# Shaping a nanobody interface against an Armillaria Fido domain-containing protein

The starting design was a 125-residue nanobody, modelled with all three CDR loops against a largely helical surface of a Fido domain-containing protein from Armillaria.

Target sequence: MSSMVTRLLTPTYATMLNTHLVRQSVIVKPNELKSALVRPSQIARYEPHRSERYLAASLAYGIVKNHPFMDGNKRTGFLLGHMYLRAQGFPGLVMRDEDVTRIVDLFVGVADGSVDLEELSEMLERHT

Starting nanobody: DVQLVESGGGLVQPGGSLRLSCAASGRFFGLLDFGWFRQAPGKEREFVVAIEFFGATKDAVSLEGRFTISRDNAKNTVYLQINSLRPEDTAVYYCASRDVLIFRPRFTPENADYWGQGTLVTVSS

Backbone model:
């Protein structure tokens, strides 16, 4: 895991992204934040067949579902997943304009509990 | 590049309502934050309200909730509903956007990527 990726997967960097959306960034569930941030390394260790896009999906899912910030969890999760891929030289979360609406709707669905990780990751892995 | 075109400005009486539209062109509309700013004669451009690409909104507290933003991703259009209009709301209203895939500070006039030409709202007594 590169040093850039290691820095991205920290509460400091996640909080920096979260300040993008809110007047005052507040971590309301610090253990849930840590849990979400370790998902890529845990999956890589125990499910080594999983794609990097699956790992990015799981990272974003964890932030959105676990709701570690007071506000801005969908955006923070989206940007973390995007930057996780980009930092490794892969395409970001959205590769095609025609997929934007569906991907955005899936993130909203993760937040309200109607979309699980498998549904999100399947969409994000398409066209790879 | 994104092009933004505001419409719906005009003359309105105090206490009235007005709905402004911002038509956006270009790709990846769903990955843009949008905001409305306004500039009264002789004053600095000020923040009114914003909507993020996932739908969350923020407004200027001093405007007392009279300004509501919405977006229609299917029509590539952003709206500003202005209620209980006051003479001090007279200004040119600007639609602005920024790309959410580039890390940036809070949405301000200085970090907007694209601006419309503005639409004039006049509240006459």

Numbering runs sequentially along each chain and follows no antibody scheme. All structures were computed, and the binding outcomes were inferred from them without measurement.

In CDR1, binder R27 and F28 lay against target D97, with F28 also reaching target R96 and V100. Binder L31 met target F78, V94 and V100. CDR2 placed F53 and F54 over target R75 and F78, while CDR3 set L101 against target F78 and H82, and F103 against target M16, L17 and H20. Target R75 formed a salt bridge with binder D33, touched binder V100 and lay near the like charge of binder R98.

Each variant was built on the incumbent, the best design so far, and compared with it.

## CDR3 and the surroundings of target R75

The interaction made by the G30D+D33S+R104F variant was predicted to be far weaker than the incumbent's. Binder G30 and R104 had only grazed the target, whereas D33 had paired with target R75. Serine cannot supply that charge, but the variant had no reliable pose, and the three effects could not be separated.

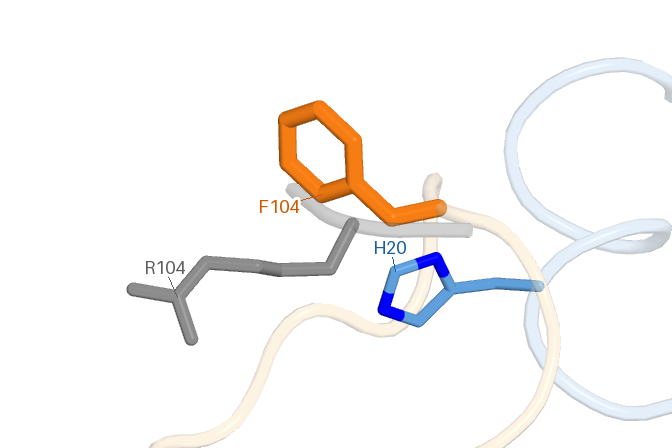
R104F beside target H20, with the variant laid onto the earlier pose; old side chains are gray, new ones orange and target residues blue. Each close-up shows one of several predicted models, with close polar atoms joined by dashes; the description keeps to bonds found in a majority of the models.

In comparison to the incumbent, the binder carrying I102L+R104F+P105A showed a large loss of predicted affinity and no dependable placement. Binder I102 had made no steady contact, and R104 and P105 only brushed target H20, so lost contacts explain little. Removing proline's backbone constraint may have altered CDR3.

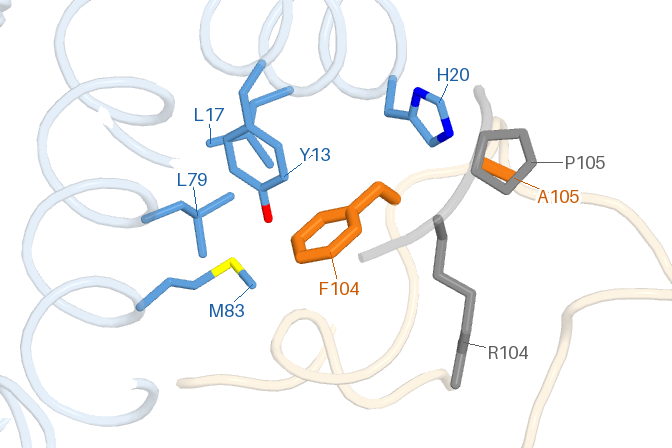
R104F and P105A with target Y13, L17, H20, L79 and M83.

Per the model, E52R+R98P+F103M severely impaired recognition of the target. The substitutions put a positive charge near target R75, exchanged another for a backbone-restricting proline, and replaced the ring lying on target M16, L17 and H20. With the pose unresolved, any of these could have contributed.

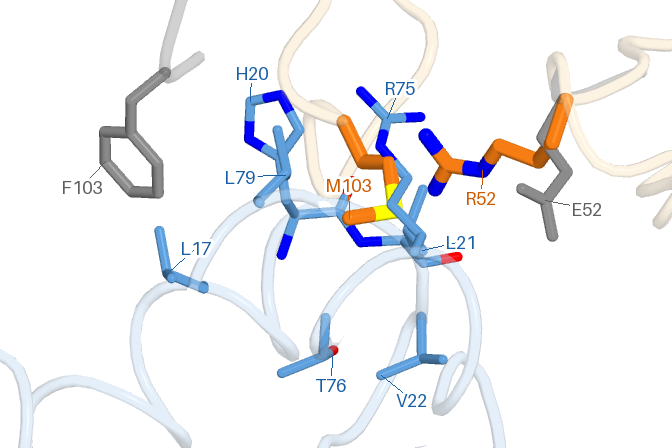
F103M and E52R laid onto the earlier pose, near target L17, H20, L21 and R75.

For G30S+D33H+L101I, predicted affinity was sharply down. The variant gave up the aspartate paired with target R75 and changed the branching of the side chain against target F78 and H82. No trustworthy pose showed which mattered more.

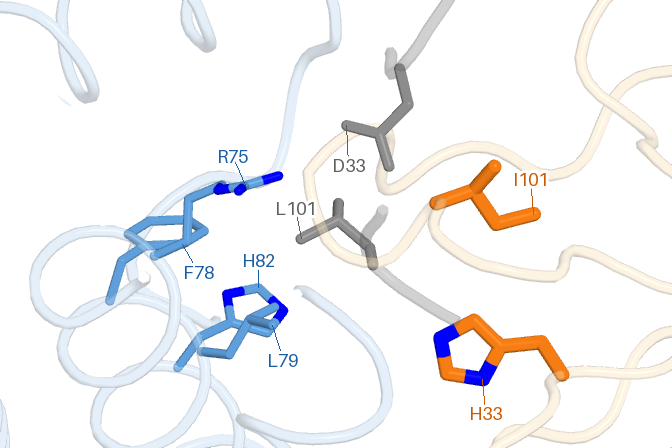
L101I and D33H with target R75, F78, L79 and H82.

The R27Q+F53Y+R106Y variant's predicted affinity decreased greatly, and its placement was uncertain. Binder R27 had rested on target D97, F53 on target R75 and F78, and R106 only lightly on target H20 and R23. Two positive charges vanished and a ring gained a hydroxyl, but no effect was isolated.

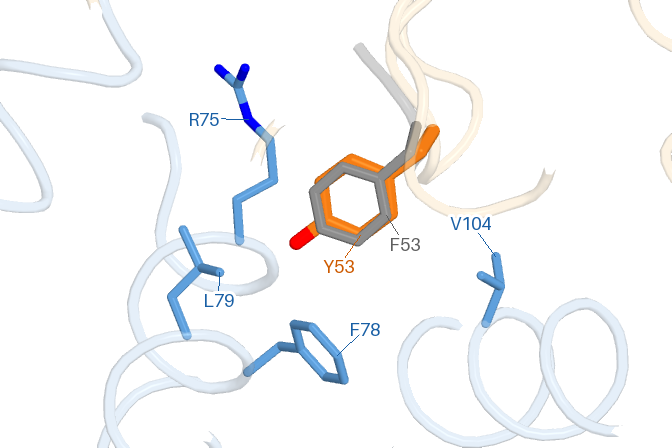
F53Y with target R75, F78, L79 and V104.

F103Y made the modelled binder hold the target far less tightly. Tyrosine adds only a hydroxyl to the ring that had met target M16, L17 and H20, yet no convincing pose remained. This mostly nonpolar patch may have had no room or hydrogen-bonding partner for that group.

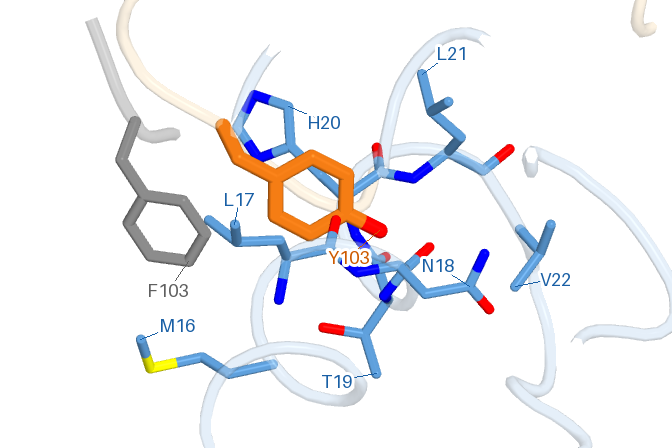
F103Y laid onto the earlier pose, beside target M16, L17, H20 and L21.

The D59V+L101F+R104H variant's computed interaction lost a great deal of strength. Of the original residues, only binder L101 had substantial contacts, with target F78 and H82. A bulkier ring might have fitted poorly there, though the unsettled pose and accompanying substitutions left this open. The starting design was still the incumbent.

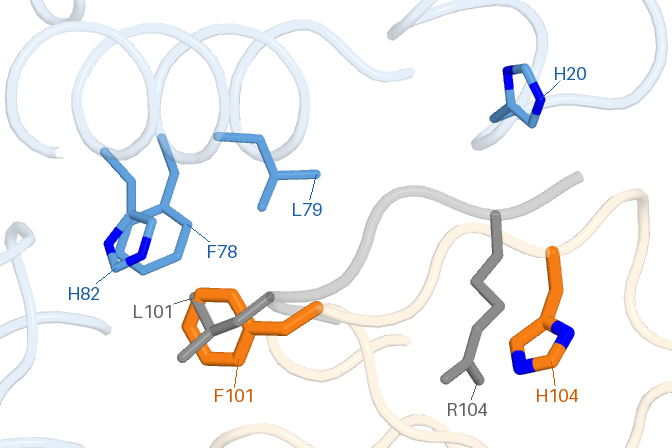
L101F and R104H with target H20, F78, L79 and H82.

## CDR2 and CDR3 along the helical face

Relative to the incumbent, the binder carrying F53P+V100I+F103P gained predicted affinity. Binder I100, one carbon larger than valine, kept target R75 and added F78. Binder P53 gave up target R75 and F78 and merely skimmed V104, while P103 held target L17 and H20 and reached M83 in place of M16. Isoleucine may have taken over packing from the departed ring at 53, and the prolines may have stiffened their loops. The credit belonged to the combination, which became the incumbent.

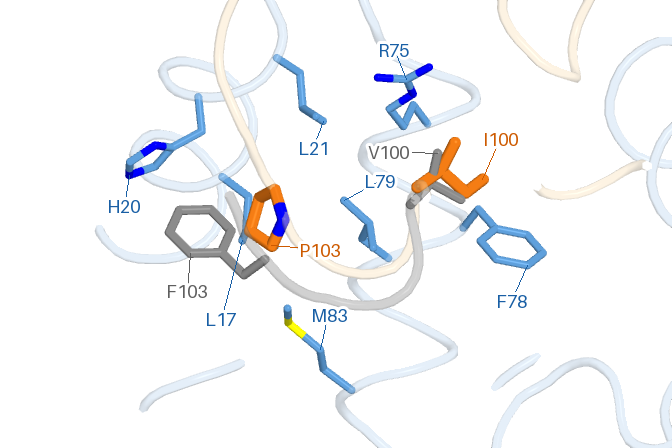
F103P and V100I with target L17, H20, R75, F78 and M83.

According to the model, E52D enhanced recognition. In the incumbent, binder E52 had come to form a salt bridge with target R75, whereas the shorter aspartate only grazed target H20, L21 and R75. Elsewhere, binder F28 gained target M95 and P103 lost target H20. Losing a salt bridge does not explain an improvement, although the shorter side chain may have let the nanobody settle differently. E52D was carried forward.

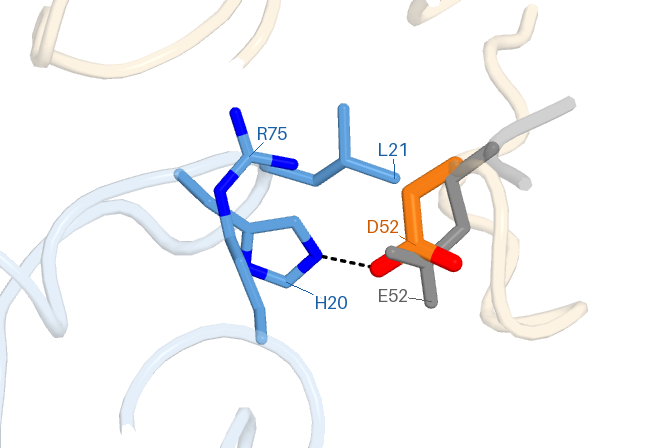
E52D with target H20, L21 and R75.

With F54I, predicted affinity fell steeply and no reliable pose was found. The phenylalanine had spanned target K74, R75, F78, V104 and F107. Isoleucine is also hydrophobic, but it probably lacked the broad, flat surface needed to cover both the aromatic residues and the stems of the basic side chains.

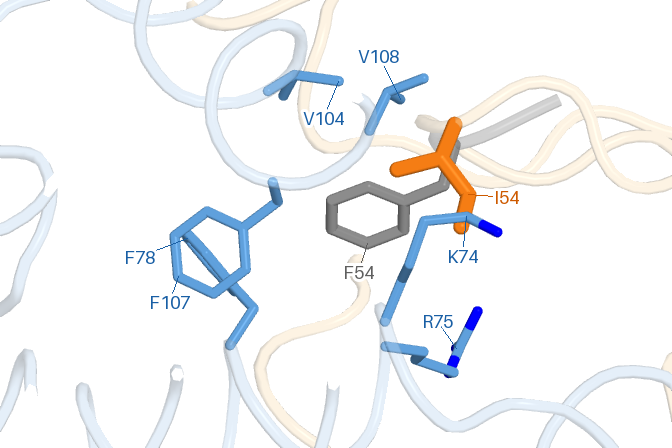
F54I laid onto the earlier pose, among target K74, R75, F78, V104 and F107.

The G30R+D33Y+F107D variant's expected affinity decreased markedly, leaving its position unclear. Binder G30 had barely reached target V100 and V104, and binder F107 had brushed target H20 and L21. Once again the salt bridge from binder D33 to target R75 was removed, and once again other changes clouded its role.

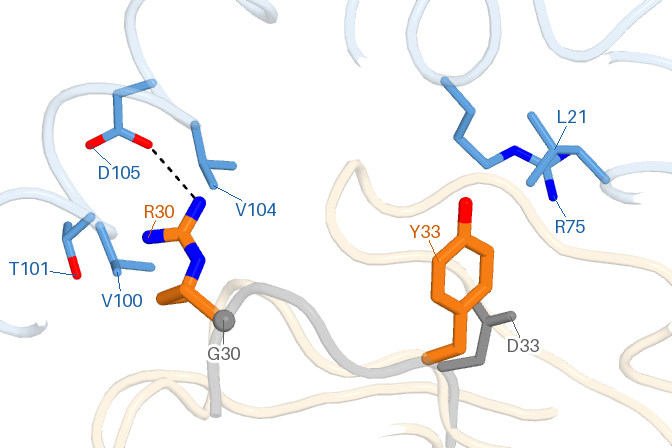
G30R and D33Y with target L21, R75, V100 and V104.

K58Y+I100V+P103F was predicted to make the binder attach much less firmly. Binder Y58 loosened the contact lysine had made with target L21. Valine at binder position 100 kept target R75 but lost F78 and L79, and binder F28 lost target M95. Although F103 added target H20, restoring the original CDR3 residues alongside P53 may have left target F78 poorly covered.

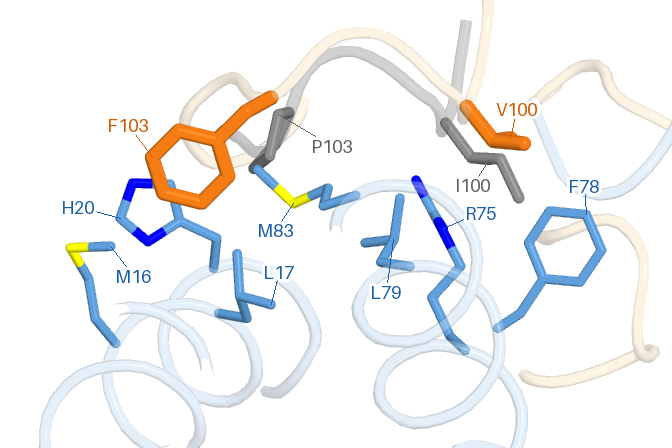
P103F and I100V with target M16, L17, H20, R75, F78 and L79.

## The CDR1 and CDR3 edges of the site

The interaction made by the L101F variant lost predicted strength against the incumbent. Leucine now rested on target H82, and phenylalanine reached F78 as well, but binder F28 slipped off target M95. The larger ring may have shifted the binder, gaining local contact at a cost elsewhere.

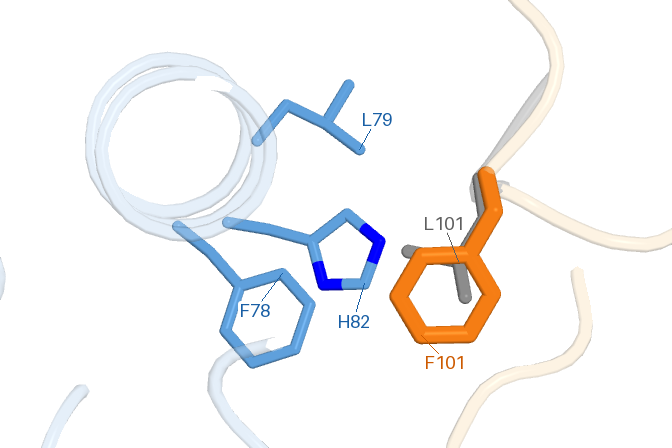
L101F with target F78, L79 and H82.

Compared with the incumbent, the binder carrying F28R+K58Y+I100V showed a loss of computed affinity. Binder R28 and R27 both formed salt bridges with target D97, and Y58 kept target L21. However, position 28 lost its packing on target M95, R96 and V100 and its backbone hydrogen bond to D97, while binder V100 no longer reached target F78 or L79. The new charge pairs apparently did not compensate.

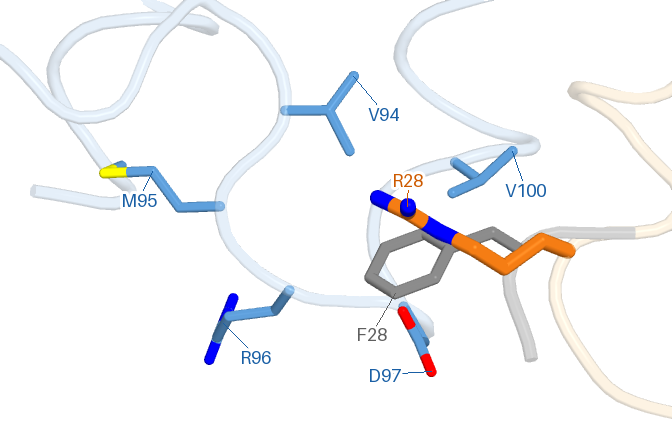
F28R with target V94, M95, R96, D97 and V100.

In the model, P103A impaired recognition. Proline had lain against target M16 and L17, whereas alanine met H20 instead, and binder F28 traded target M95 for V94. Proline's compact ring probably supplied both nonpolar contact and a backbone shape suited to this patch.

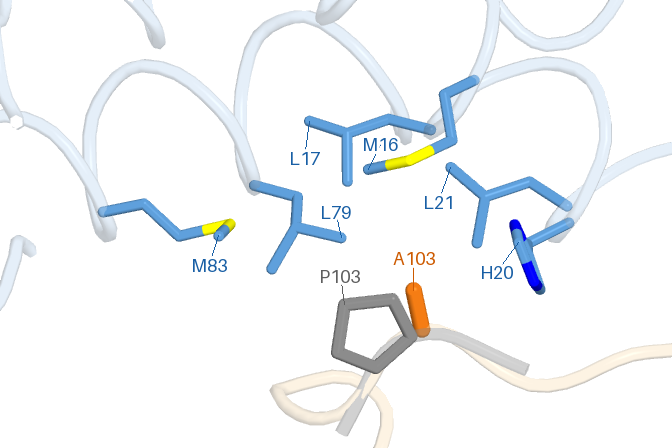
P103A with target M16, L17, H20, L21, L79 and M83.

For F28V, predicted affinity was down. Valine only skimmed target D97 and V100, losing the ring's packing along target M95 to V100 and the backbone hydrogen bond to D97. As with arginine, a nonaromatic side chain seemed unable to seat CDR1 in the same way.

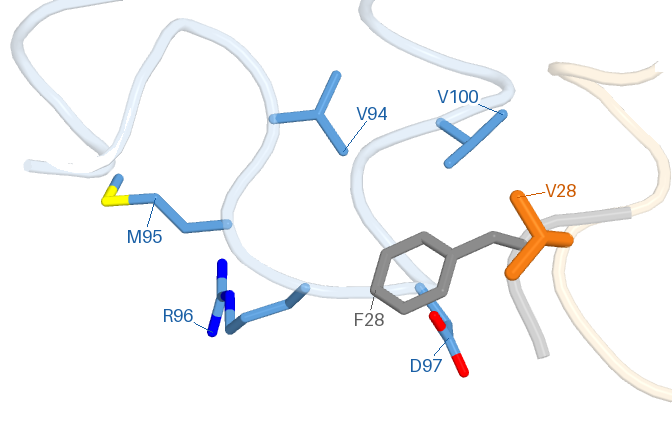
F28V with target V94, M95, R96, D97 and V100.

## The whole interface

The best design carried E52D+F53P+V100I+F103P. It had a confidently modelled interface and was predicted to bind far better than the start.

Final nanobody: DVQLVESGGGLVQPGGSLRLSCAASGRFFGLLDFGWFRQAPGKEREFVVAIDPFGATKDAVSLEGRFTISRDNAKNTVYLQINSLRPEDTAVYYCASRDILIPRPRFTPENADYWGQGTLVTVSS

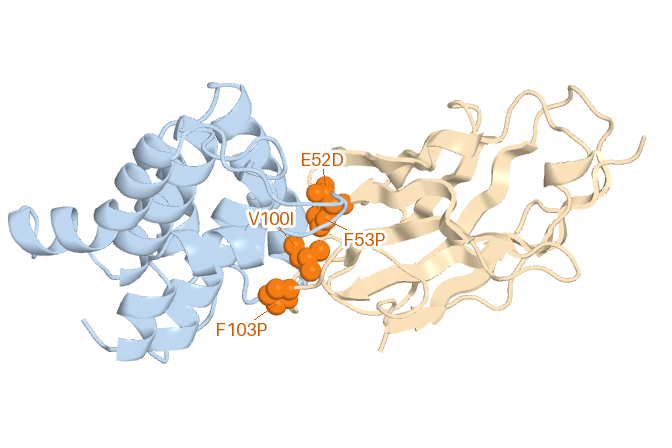
The final complex, with the target pale blue, the binder pale orange and side chains that differ from the start as orange spheres.

The predictions favored a nonpolar cover over target F78 and its neighbours, supplied by binder L31, F54 and I100. Phenylalanine suited positions 54 and 28, the latter lying along target M95, R96, D97 and V100. In CDR3, leucine at 101 suited target H82, and proline at 103 suited target M16 and L17. Isoleucine at 100 and proline at 53 were favored as part of a combination.

Near target R75, the predictions preferred aspartate to glutamate at binder position 52. They also supported keeping the D33 salt bridge, although it was never tested alone. At the rim, binder A50 and K58 lay on target L21, while R98 and R106 hydrogen-bonded to the backbone of target H20.

The substitutions the predictions argued against most directly were smaller branched side chains at binder positions 28 and 54, phenylalanine at 101, and tyrosine or alanine at 103. Overall, they favored close-fitting nonpolar shapes over added bulk or extra salt bridges.